# Shaping a minibinder against a PadR family regulator

How does a small protein grip a surface where aromatic rings sit among charged side chains? Rings need close-fitting cover, while charges give up their water reluctantly unless a polar partner takes its place. That is the problem at this site on a bacterial PadR family transcriptional regulator.

The target sequence: MRIGKDLVAAAATPVVLGILADGESYGYAILQRISELSGGELAWSDGMLYPLLHRLERLGHVESEWRQAPGGRPRKHYRLSRQGEGVLADQRAQWNVVASVLDQVWPGGPDDRRPRLALGMG

The starting minibinder, 67 residues long: EELLTVDEIKDALRDGSLYNEKFFNKVKKTAGSKGSISKSEFRSLLKKYRHLLYGLTPKEIDIFVLN

Modelled complex:
């Protein structure tokens, strides 16, 4: 299944912040995590992720620190800032509203809202 | 004098959250058939192509290359 670019772009910030809420990470590890979580269905590239990380840092939503990687190479680690925790919470609330509306308007979706025969209800 | 292979540079760029295909193509071109460049050449490429490297600062180049 191919997920459209507009949907990927709309979800990019909450995905990255959500991963960082689970722990500090660095760019390549974040890419691997996105692929793992999506079963390979989200095709993120270095060209998509790293500009976003830089922007989130400029906005104060994440913080970074250079650390020693295994093998002695410098590695740029990112963590969710206190402000970023608030942004993530707000994004989750907004996405929950969007998801709820979609579930209500899609006929025969994964969470079917149409009345169905229910035994024992009368 | 210290030589870095293309693969070592790729790993370093990923560790620094700096990997960019256009920049890496410059690295591969500079390395040629030998598959490596000096640390001095790498620093020069980083300085020349900072615009491809997501806001890399001169201080960060010093940190990144000095290891």
């Amino acid at each position: 299944m191919r997920i459209g670019k507009d949907l990927v772009a709309a979800a990019a910030t909450p995905v990255v912040l959500g991963i960082l809420a689970d722990g500090e990470s660095y760019g390549y590890a974040i890419l691997q995590r996105i692929s793992e979580l999506s079963g390979g269905e989200l095709a993120w590239s270095d060209g998509m992720l790293y500009p976003l990380l830089h922007r989130l840092e400029r906005l104060g939503h994440v913080e970074s620190e250079w650390r020693q990687a295994p093998g002695g190479r410098p590695r740029k680690h990112y963590r969710l800032s206190r402000q970023g925790e608030g942004v993530l919470a707000d994004q989750r609330a907004q996405w929950n509203v969007v998801a709820s509306v979609l579930d209500q308007v899609w006929p025969g979706g994964p969470d079917d809202r149409r009345p169905r025969l229910a035994l024992g209800m009368g | 004098e210290e030589l870095l292979t293309v693969d070592e540079i790729k790993d370093a760029l990923r560790d620094g959250s700096l990997y960019n295909e256009k920049f890496f193509n410059k690295v591969k071109k500079t390395a040629g058939s030998k598959g490596s460049i000096s640390k001095s050449e790498f620093r020069s490429l980083l300085k020349k192509y900072r615009h491809l490297l997501y806001g890399l600062t001169p201080k960060e180049i010093d940190i990144f290359v000095l290891n």

Every complex here is a computed model, and every binding outcome is a prediction rather than a measurement. Each candidate applies its substitutions to the best design so far.

## Candidate 1: Arg14Trp + Gly16Glu + Glu60Ser

In the binder's first helix, Arg14 hydrogen-bonds to target Tyr28, and Gly16 grazes target Trp66, Pro74 and Lys76. Glu60, in its fourth helix, hydrogen-bonds to that Trp66 and forms a salt bridge with Lys76. What happens when all three change?

Result: The combination is predicted to impair binding severely. No reliable complex emerges, so the cause is uncertain, though serine lacks both the reach and the charge of Glu60.

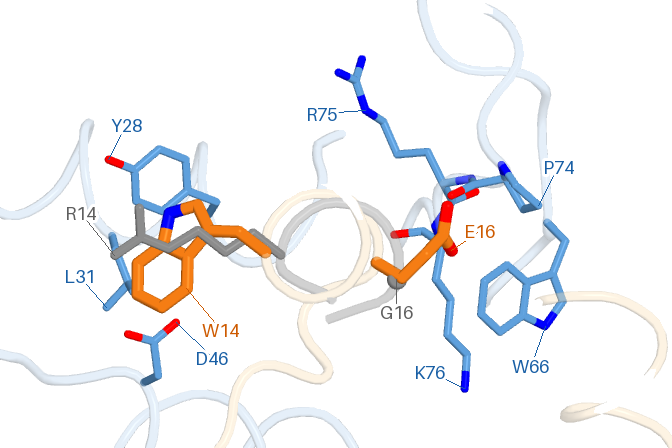
Arg14Trp + Gly16Glu overlaid on the earlier pose near target Tyr28 and Trp66, with old side chains gray, new ones orange and target residues blue. Dashes in these pictures mark polar contacts in a single prediction; the discussion ignores those that don't recur across predictions.

## Candidate 2: Asp11Tyr + Tyr54Trp + Gly55Ser + Glu60Leu

Binder loop residue Tyr54 rests against target Tyr50 and Pro51, while neighboring Gly55 has no lasting partner. Binder Asp11 brushes target Arg73. How do larger side chains fare here, with leucine replacing Glu60?

Result: This is expected to be a much weaker binder. Its placement is unresolved; crowding and the loss of Glu60's polar bonds are both plausible causes.

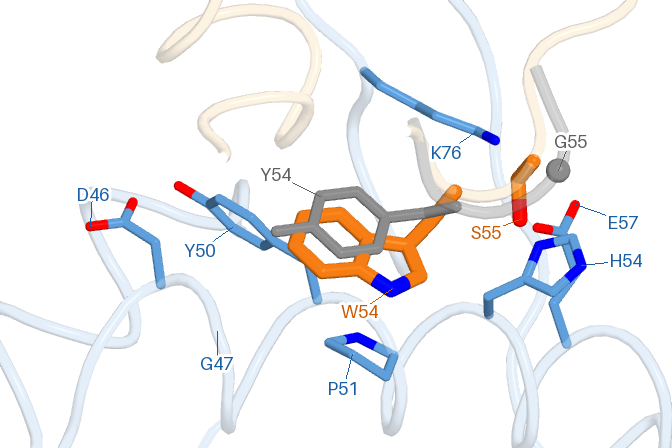
Tyr54Trp + Gly55Ser overlaid on the earlier pose near target Tyr50, Pro51 and His54.

## Candidate 3: Ala12Asp + Asp15Trp + Gly16Leu

The binder's Asp15 forms salt bridges with target Arg73 and Arg75, and its backbone hydrogen-bonds to that of target Lys76. Ala12 and Gly16, in the same helix, make only glancing contact. What if the acid moves and bulk arrives?

Result: The change is predicted to be harmful. Asp12 pairs with target Arg73, Trp15 lies against both arginines, and Leu16 meets target Trp66. These gains probably fail to repay the lost bonds to Arg75 and Lys76, along with hydrogen bonds lost elsewhere.

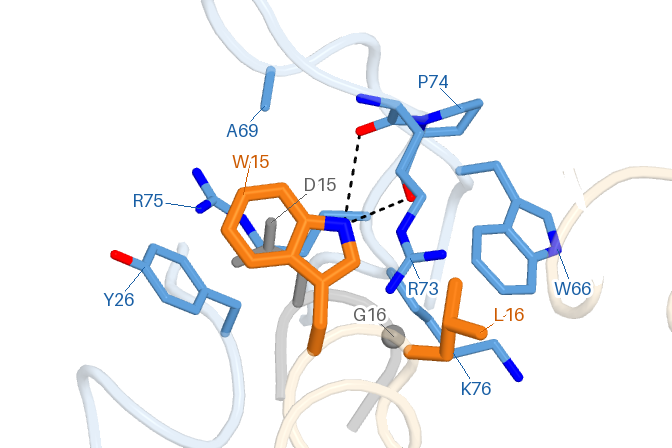
Asp15Trp + Gly16Leu beside target Trp66, Arg73, Arg75 and Lys76.

## Candidate 4: Asp7Ser + Tyr19Phe + Ile37Val

Binder loop residue Tyr19 leans on target Asp46 and Tyr50, whereas the binder's Asp7 and Ile37 lie outside the interface. Does the tyrosine's hydroxyl matter?

Result: The substitutions are predicted to be harmless but bring no gain, and are not kept. Phe19 retains the same partners, suggesting that the hydroxyl is dispensable.

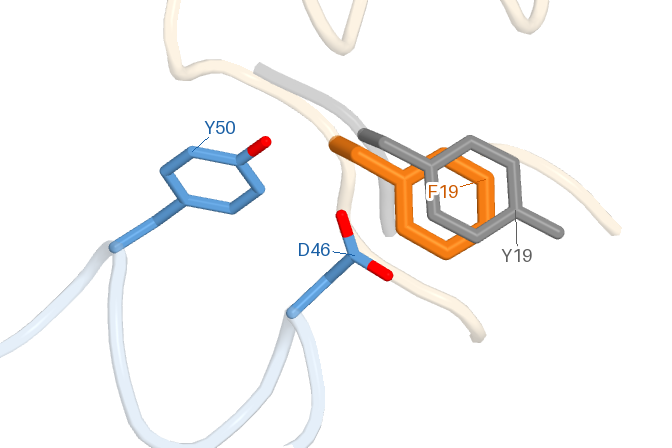
Tyr19Phe with target Asp46 and Tyr50.

## Candidate 5: Ser17Asp + Glu21Ser + Lys47Tyr + Leu66Asn

Of these binder residues, only loop residue Ser17 steadily engages the target, nestling against its Tyr50 and Tyr78 and hydrogen-bonding to its Gly27 backbone. How does a charge suit that spot?

Result: The set is predicted to be highly damaging, leaving no trustworthy binding arrangement. Burying a carboxylate between rings may be costly, although Ser17Asp is not tested alone.

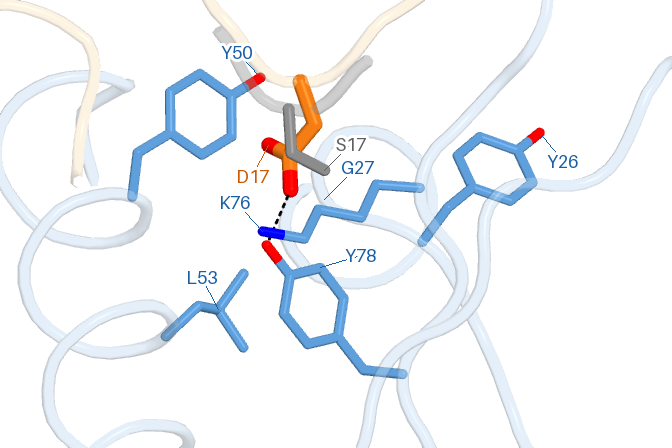
Ser17Asp among target Gly27, Tyr50 and Tyr78.

## Candidate 6: Arg14His

Binder Arg14 lies against target Tyr28 and hydrogen-bonds to it. What does a compact ring do in place of this long, positive side chain?

Result: Arg14His is predicted to improve binding, and this becomes the best design so far. His14 still touches Tyr28, adds contact with target Asp46 and Tyr50, and hydrogen-bonds to Tyr50. A small polar ring seems to fit between the tyrosines better than flexible arginine.

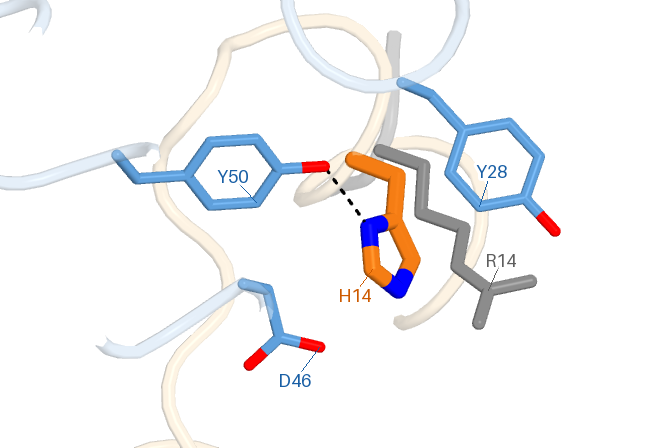
Arg14His with target Tyr28, Asp46 and Tyr50.

## Candidate 7: Asp11Asn + Asp15Glu + Tyr19Leu + Tyr54Glu

Binder Asp11 skims target Arg73, and binder Asp15 bridges Arg73 and Arg75. The binder's Tyr19 and Tyr54 both cover target Tyr50. What follows from altering the acids and replacing both rings?

Result: A far weaker binder is expected. Glu15 keeps Arg75 but loses Arg73, while Leu19 retains its partners. Glu54 gains a salt bridge to target Arg58 but leaves target Tyr50 and Pro51. Lost ring packing and poorer charge pairing may both contribute.

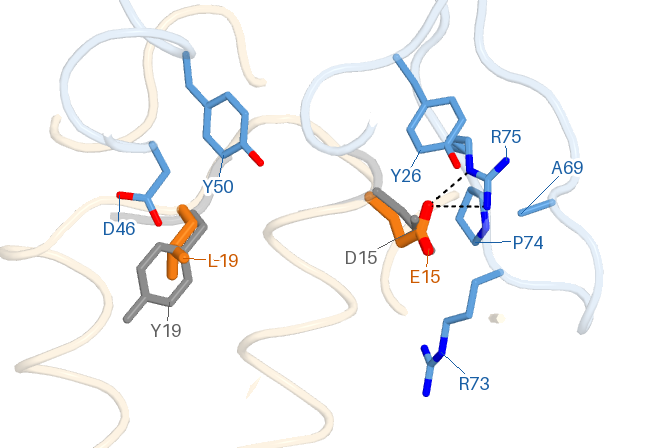
Asp15Glu + Tyr19Leu near target Asp46, Tyr50, Arg73 and Arg75.

## Candidate 8: Ala12Gln + Ser17Ile + Tyr54Asn + Asn67Val

Binder Ala12 now touches target Arg73, which the binder's terminal Asn67 just reaches. Binder Ser17 and Tyr54 both meet target Tyr50. How does reshuffling size and polarity play out?

Result: These substitutions are predicted to impair binding greatly, and the complex cannot be modeled with confidence. Isoleucine may crowd serine's niche, and asparagine offers less surface than tyrosine.

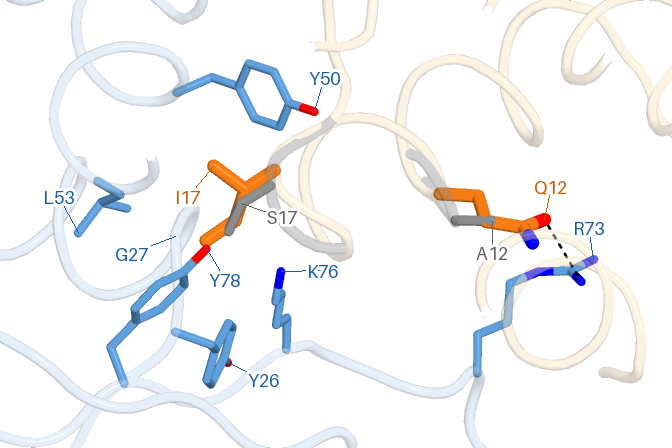
Ser17Ile + Ala12Gln near target Tyr50, Arg73 and Tyr78.

## Candidate 9: Asp11Ser + Ala12Lys + Ile63Arg

The binder's Asp11 and Ala12 sit by target Arg73, and Ile63, in its fourth helix, presses on target Trp66. What does a more positive face do?

Result: It is predicted to be damaging. Lys12 finds no stable partner, and although Arg63 still meets Trp66, binder Glu60 loses its hold on that ring. Added positive charge probably suits this basic patch poorly.

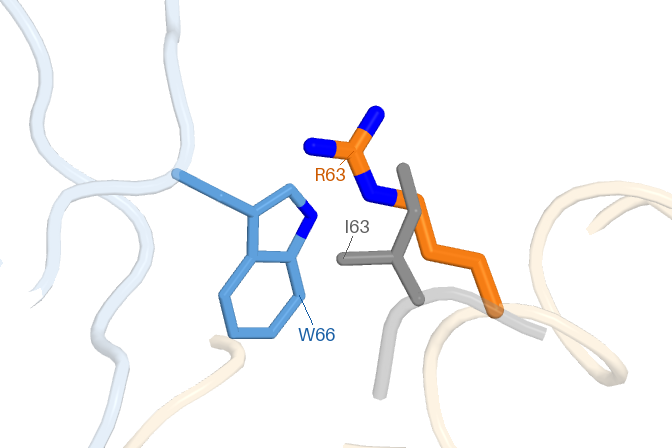
Ile63Arg next to target Trp66.

## Candidate 10: Leu3Ile + Ile9Val + His14Arg + Lys22Glu

Binder His14 spans target Tyr28, Asp46 and Tyr50; the other three positions make no sustained contact. What happens when arginine returns in their company?

Result: The candidate is expected to be a weaker binder. Arg14 forms a salt bridge with Asp46 but gives up Tyr50. Together with candidate 6, this suggests that engaging the tyrosine is worth more.

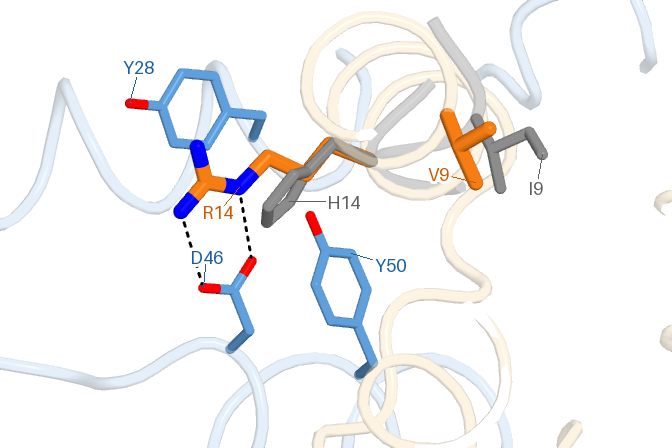
His14Arg + Ile9Val with target Tyr28, Asp46 and Tyr50.

## Candidate 11: Asp15Thr + Leu18Pro + Glu60Asp

Binder Asp15 pairs with the target's arginines and binder Glu60 with target Lys76, while binder loop residue Leu18 grazes target Tyr50 and His54. What comes of removing one acid, shortening another and adding proline?

Result: The trio is predicted to be very harmful. Without a dependable model of the complex, weakened salt bridges and a loop distorted by proline remain only possibilities.

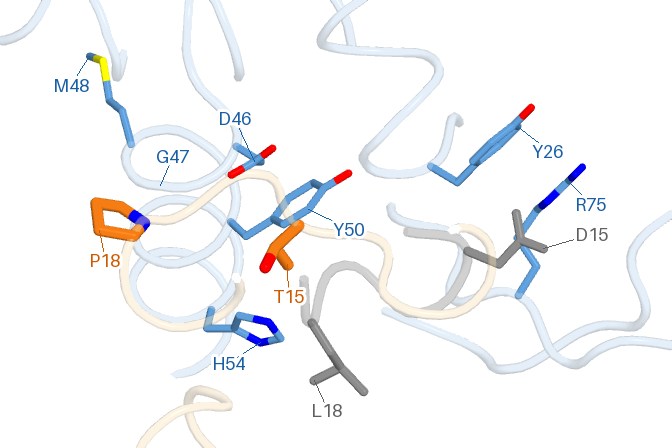
Asp15Thr + Leu18Pro overlaid on the earlier pose near target Tyr50, His54 and Arg75.

## Candidate 12: Lys22Glu

Lys22, in the binder's second helix, has no regular partner on the target. Does reversing its charge matter?

Result: The reversal is predicted to be tolerated, with binding essentially unchanged, and is not carried forward. Glu22 also stays off the interface, so it is unlikely to explain candidate 10.

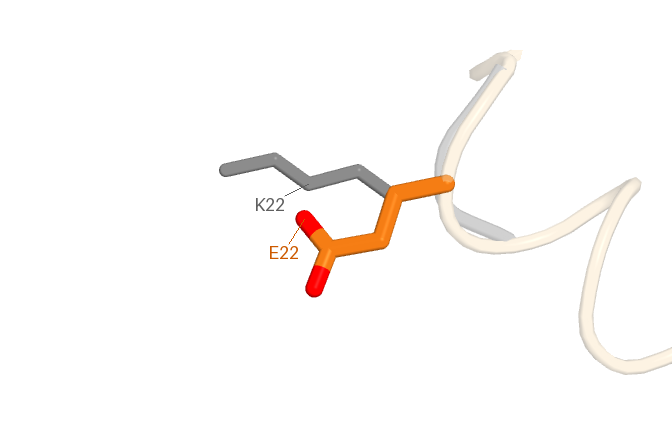
Lys22Glu, with no target residue near enough to draw.

## Candidate 13: Asp15Gln + Ile63Met + Phe64Trp + Asn67Tyr

Binder Ile63 and Phe64 rest on target Trp66, and binder Asn67 brushes target Arg73 and Pro74. What if this helix gains bulk while binder Asp15, the arginines' partner, turns neutral?

Result: The exchange is predicted to impair binding. Met63, Trp64 and Tyr67 all contact Pro74, but the salt bridges from binder positions 15 and 60 disappear. Extra packing apparently cannot replace those charge pairs.

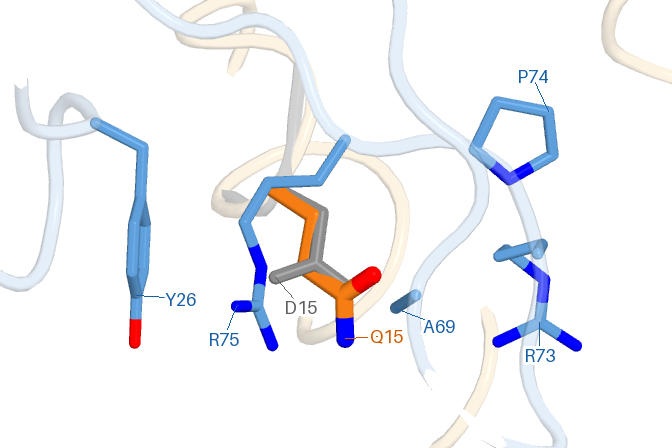
Asp15Gln beside target Arg73, Pro74 and Arg75.

## Candidate 14: Asp11Leu + Asp15Asn + Glu60Arg + Asn67Asp

Binder Asp15 and Glu60 pair with the target's basic stretch, while binder Asp11 and Asn67 skirt its edge at Arg73. How does redistributing charge affect things?

Result: This is expected to be a substantially weaker binder. Asn15 keeps the backbone hydrogen bond but no salt bridge, Arg60 sits near positive target Lys76, and Leu11 and Asp67 offer little contact. Lost attraction plus new repulsion is the likely explanation.

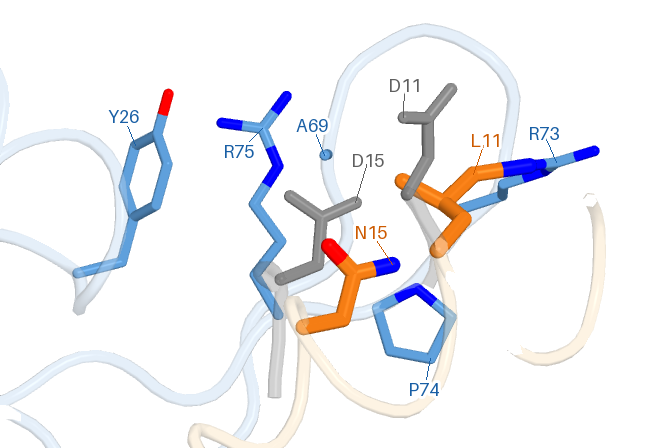
Asp15Asn + Asp11Leu near target Arg73 and Arg75.

## Candidate 15: Glu1Ser + Leu18Val + Phe64Ile + Leu66Asn

Binder Phe64 lies against target Trp66, and binder Leu18 lightly meets target Tyr50 and His54. The binder's Glu1 and Leu66 lack steady partners. What do smaller side chains bring?

Result: The set is predicted to be advantageous and joins His14 in the best design so far. Ile64 and Val18 keep their predecessors' contacts, and binder Asn67 settles against target Arg73. Such modest shifts do not clearly explain the gain or single out a substitution.

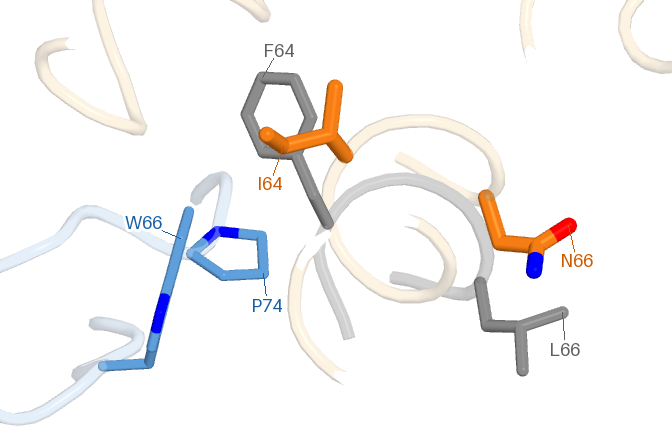
Phe64Ile + Leu66Asn with target Trp66 and Pro74.

## Candidate 16: Glu21Pro + Ser38Thr + Lys47Glu

These residues sit in the binder's second helix, second strand and third helix, respectively, and none consistently touches the target. Does replacing them make a difference?

Result: Together they are predicted to improve binding, and all are carried forward. Pro21 meets target Gly47, binder Asp11 hydrogen-bonds to target Tyr28, and binder Ser17 reaches target Lys76, while binder His14 leaves target Asp46. Proline may steady the start of its helix, but its contribution is not isolated.

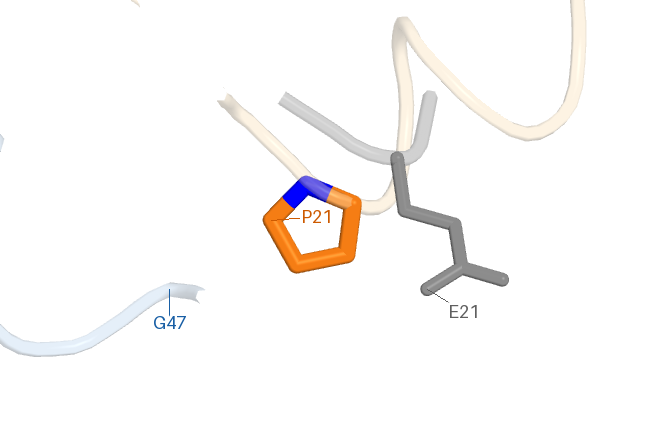
Glu21Pro beside target Gly47.

## Candidate 17: Glu60Val

Binder Glu60 lies along target Trp66, hydrogen-bonds to it and pairs with target Lys76. How does a purely hydrophobic side chain compare?

Result: Valine is predicted to be harmful. It still touches Trp66 but makes neither polar bond, and some packing elsewhere slips, including binder Tyr54 against target Tyr50. This lone substitution suggests that the carboxylate matters.

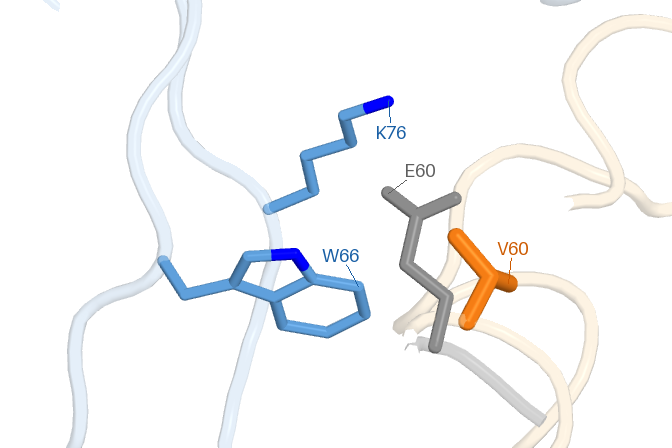
Glu60Val with target Trp66 and Lys76.

## Candidate 18: His14Arg + Ser17Asp + Pro21Glu + Lys59Glu

Binder His14 and Ser17 sit among the target's tyrosines, binder Pro21 touches target Gly47, and binder Lys59 has no lasting contact. What if all four positions carry charges?

Result: Binding is predicted to be sharply impaired, with no credible docked arrangement. The set undoes the favorable histidine and repeats Ser17Asp from candidate 5, so several causes are plausible.

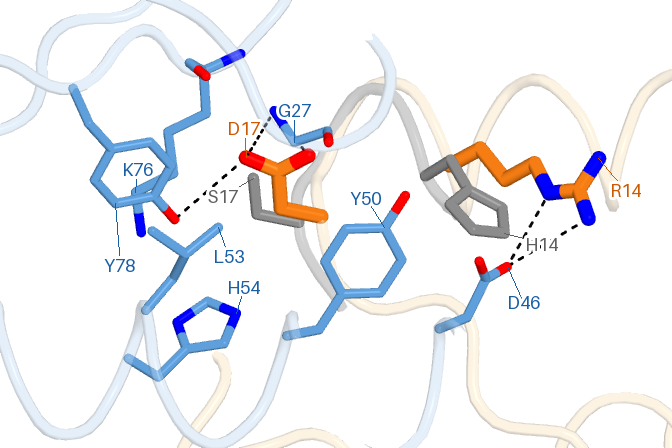
Ser17Asp + His14Arg near target Asp46, Tyr50 and Tyr78.

## Candidate 19: Lys10Arg + His14Phe + Val18Glu + Asn67Asp

Binder His14 hydrogen-bonds to target Tyr50, and binder Asn67 rests on target Arg73 and Pro74. The binder's Lys10 and Val18 only skim the target. How does a nonpolar ring fare alongside new acids?

Result: The combination is predicted to be severely damaging, and its position on the target is uncertain. Phenylalanine cannot supply histidine's hydrogen bond, but the other substitutions may share responsibility.

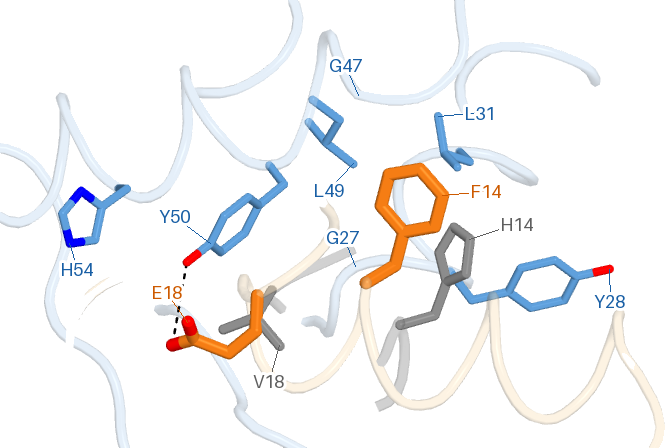
His14Phe + Val18Glu near target Tyr28, Tyr50 and His54.

## The final design

Candidate 16 is the overall best: SELLTVDEIKDALHDGSVYNPKFFNKVKKTAGSKGSITKSEFRSLLEKYRHLLYGLTPKEIDIIVNN

It carries Glu1Ser + Arg14His + Leu18Val + Glu21Pro + Ser38Thr + Lys47Glu + Phe64Ile + Leu66Asn. Its interface is modeled with confidence, and it is expected to be a much stronger binder than the starting design.

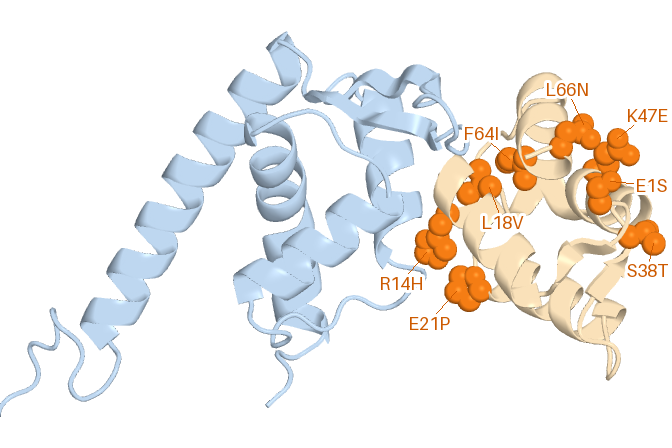
The final complex, with the target pale blue, the binder pale orange and side chains that differ from the start as orange spheres.

## What this target wants

Around the target's Tyr28, Tyr50 and Tyr78, the predictions favor a compact, hydrogen-bonding histidine at binder position 14 and, judging from combined substitutions, a small neutral serine at 17 and tyrosine at 54. Binder position 19 accepts tyrosine or phenylalanine, and the binder's Asp11 and Pro21 add contacts nearby.

Against the target's basic stretch, they favor acids of a particular reach: binder Asp15 for target Arg73 and Arg75, and binder Glu60 for target Lys76 and Trp66. Hydrophobic side chains such as isoleucine at binder positions 63 and 64 complete the cover of that tryptophan.

The predictions argue against trading those acids for bulk, bringing positive charge toward the basic stretch, or putting a large or charged residue at binder position 17.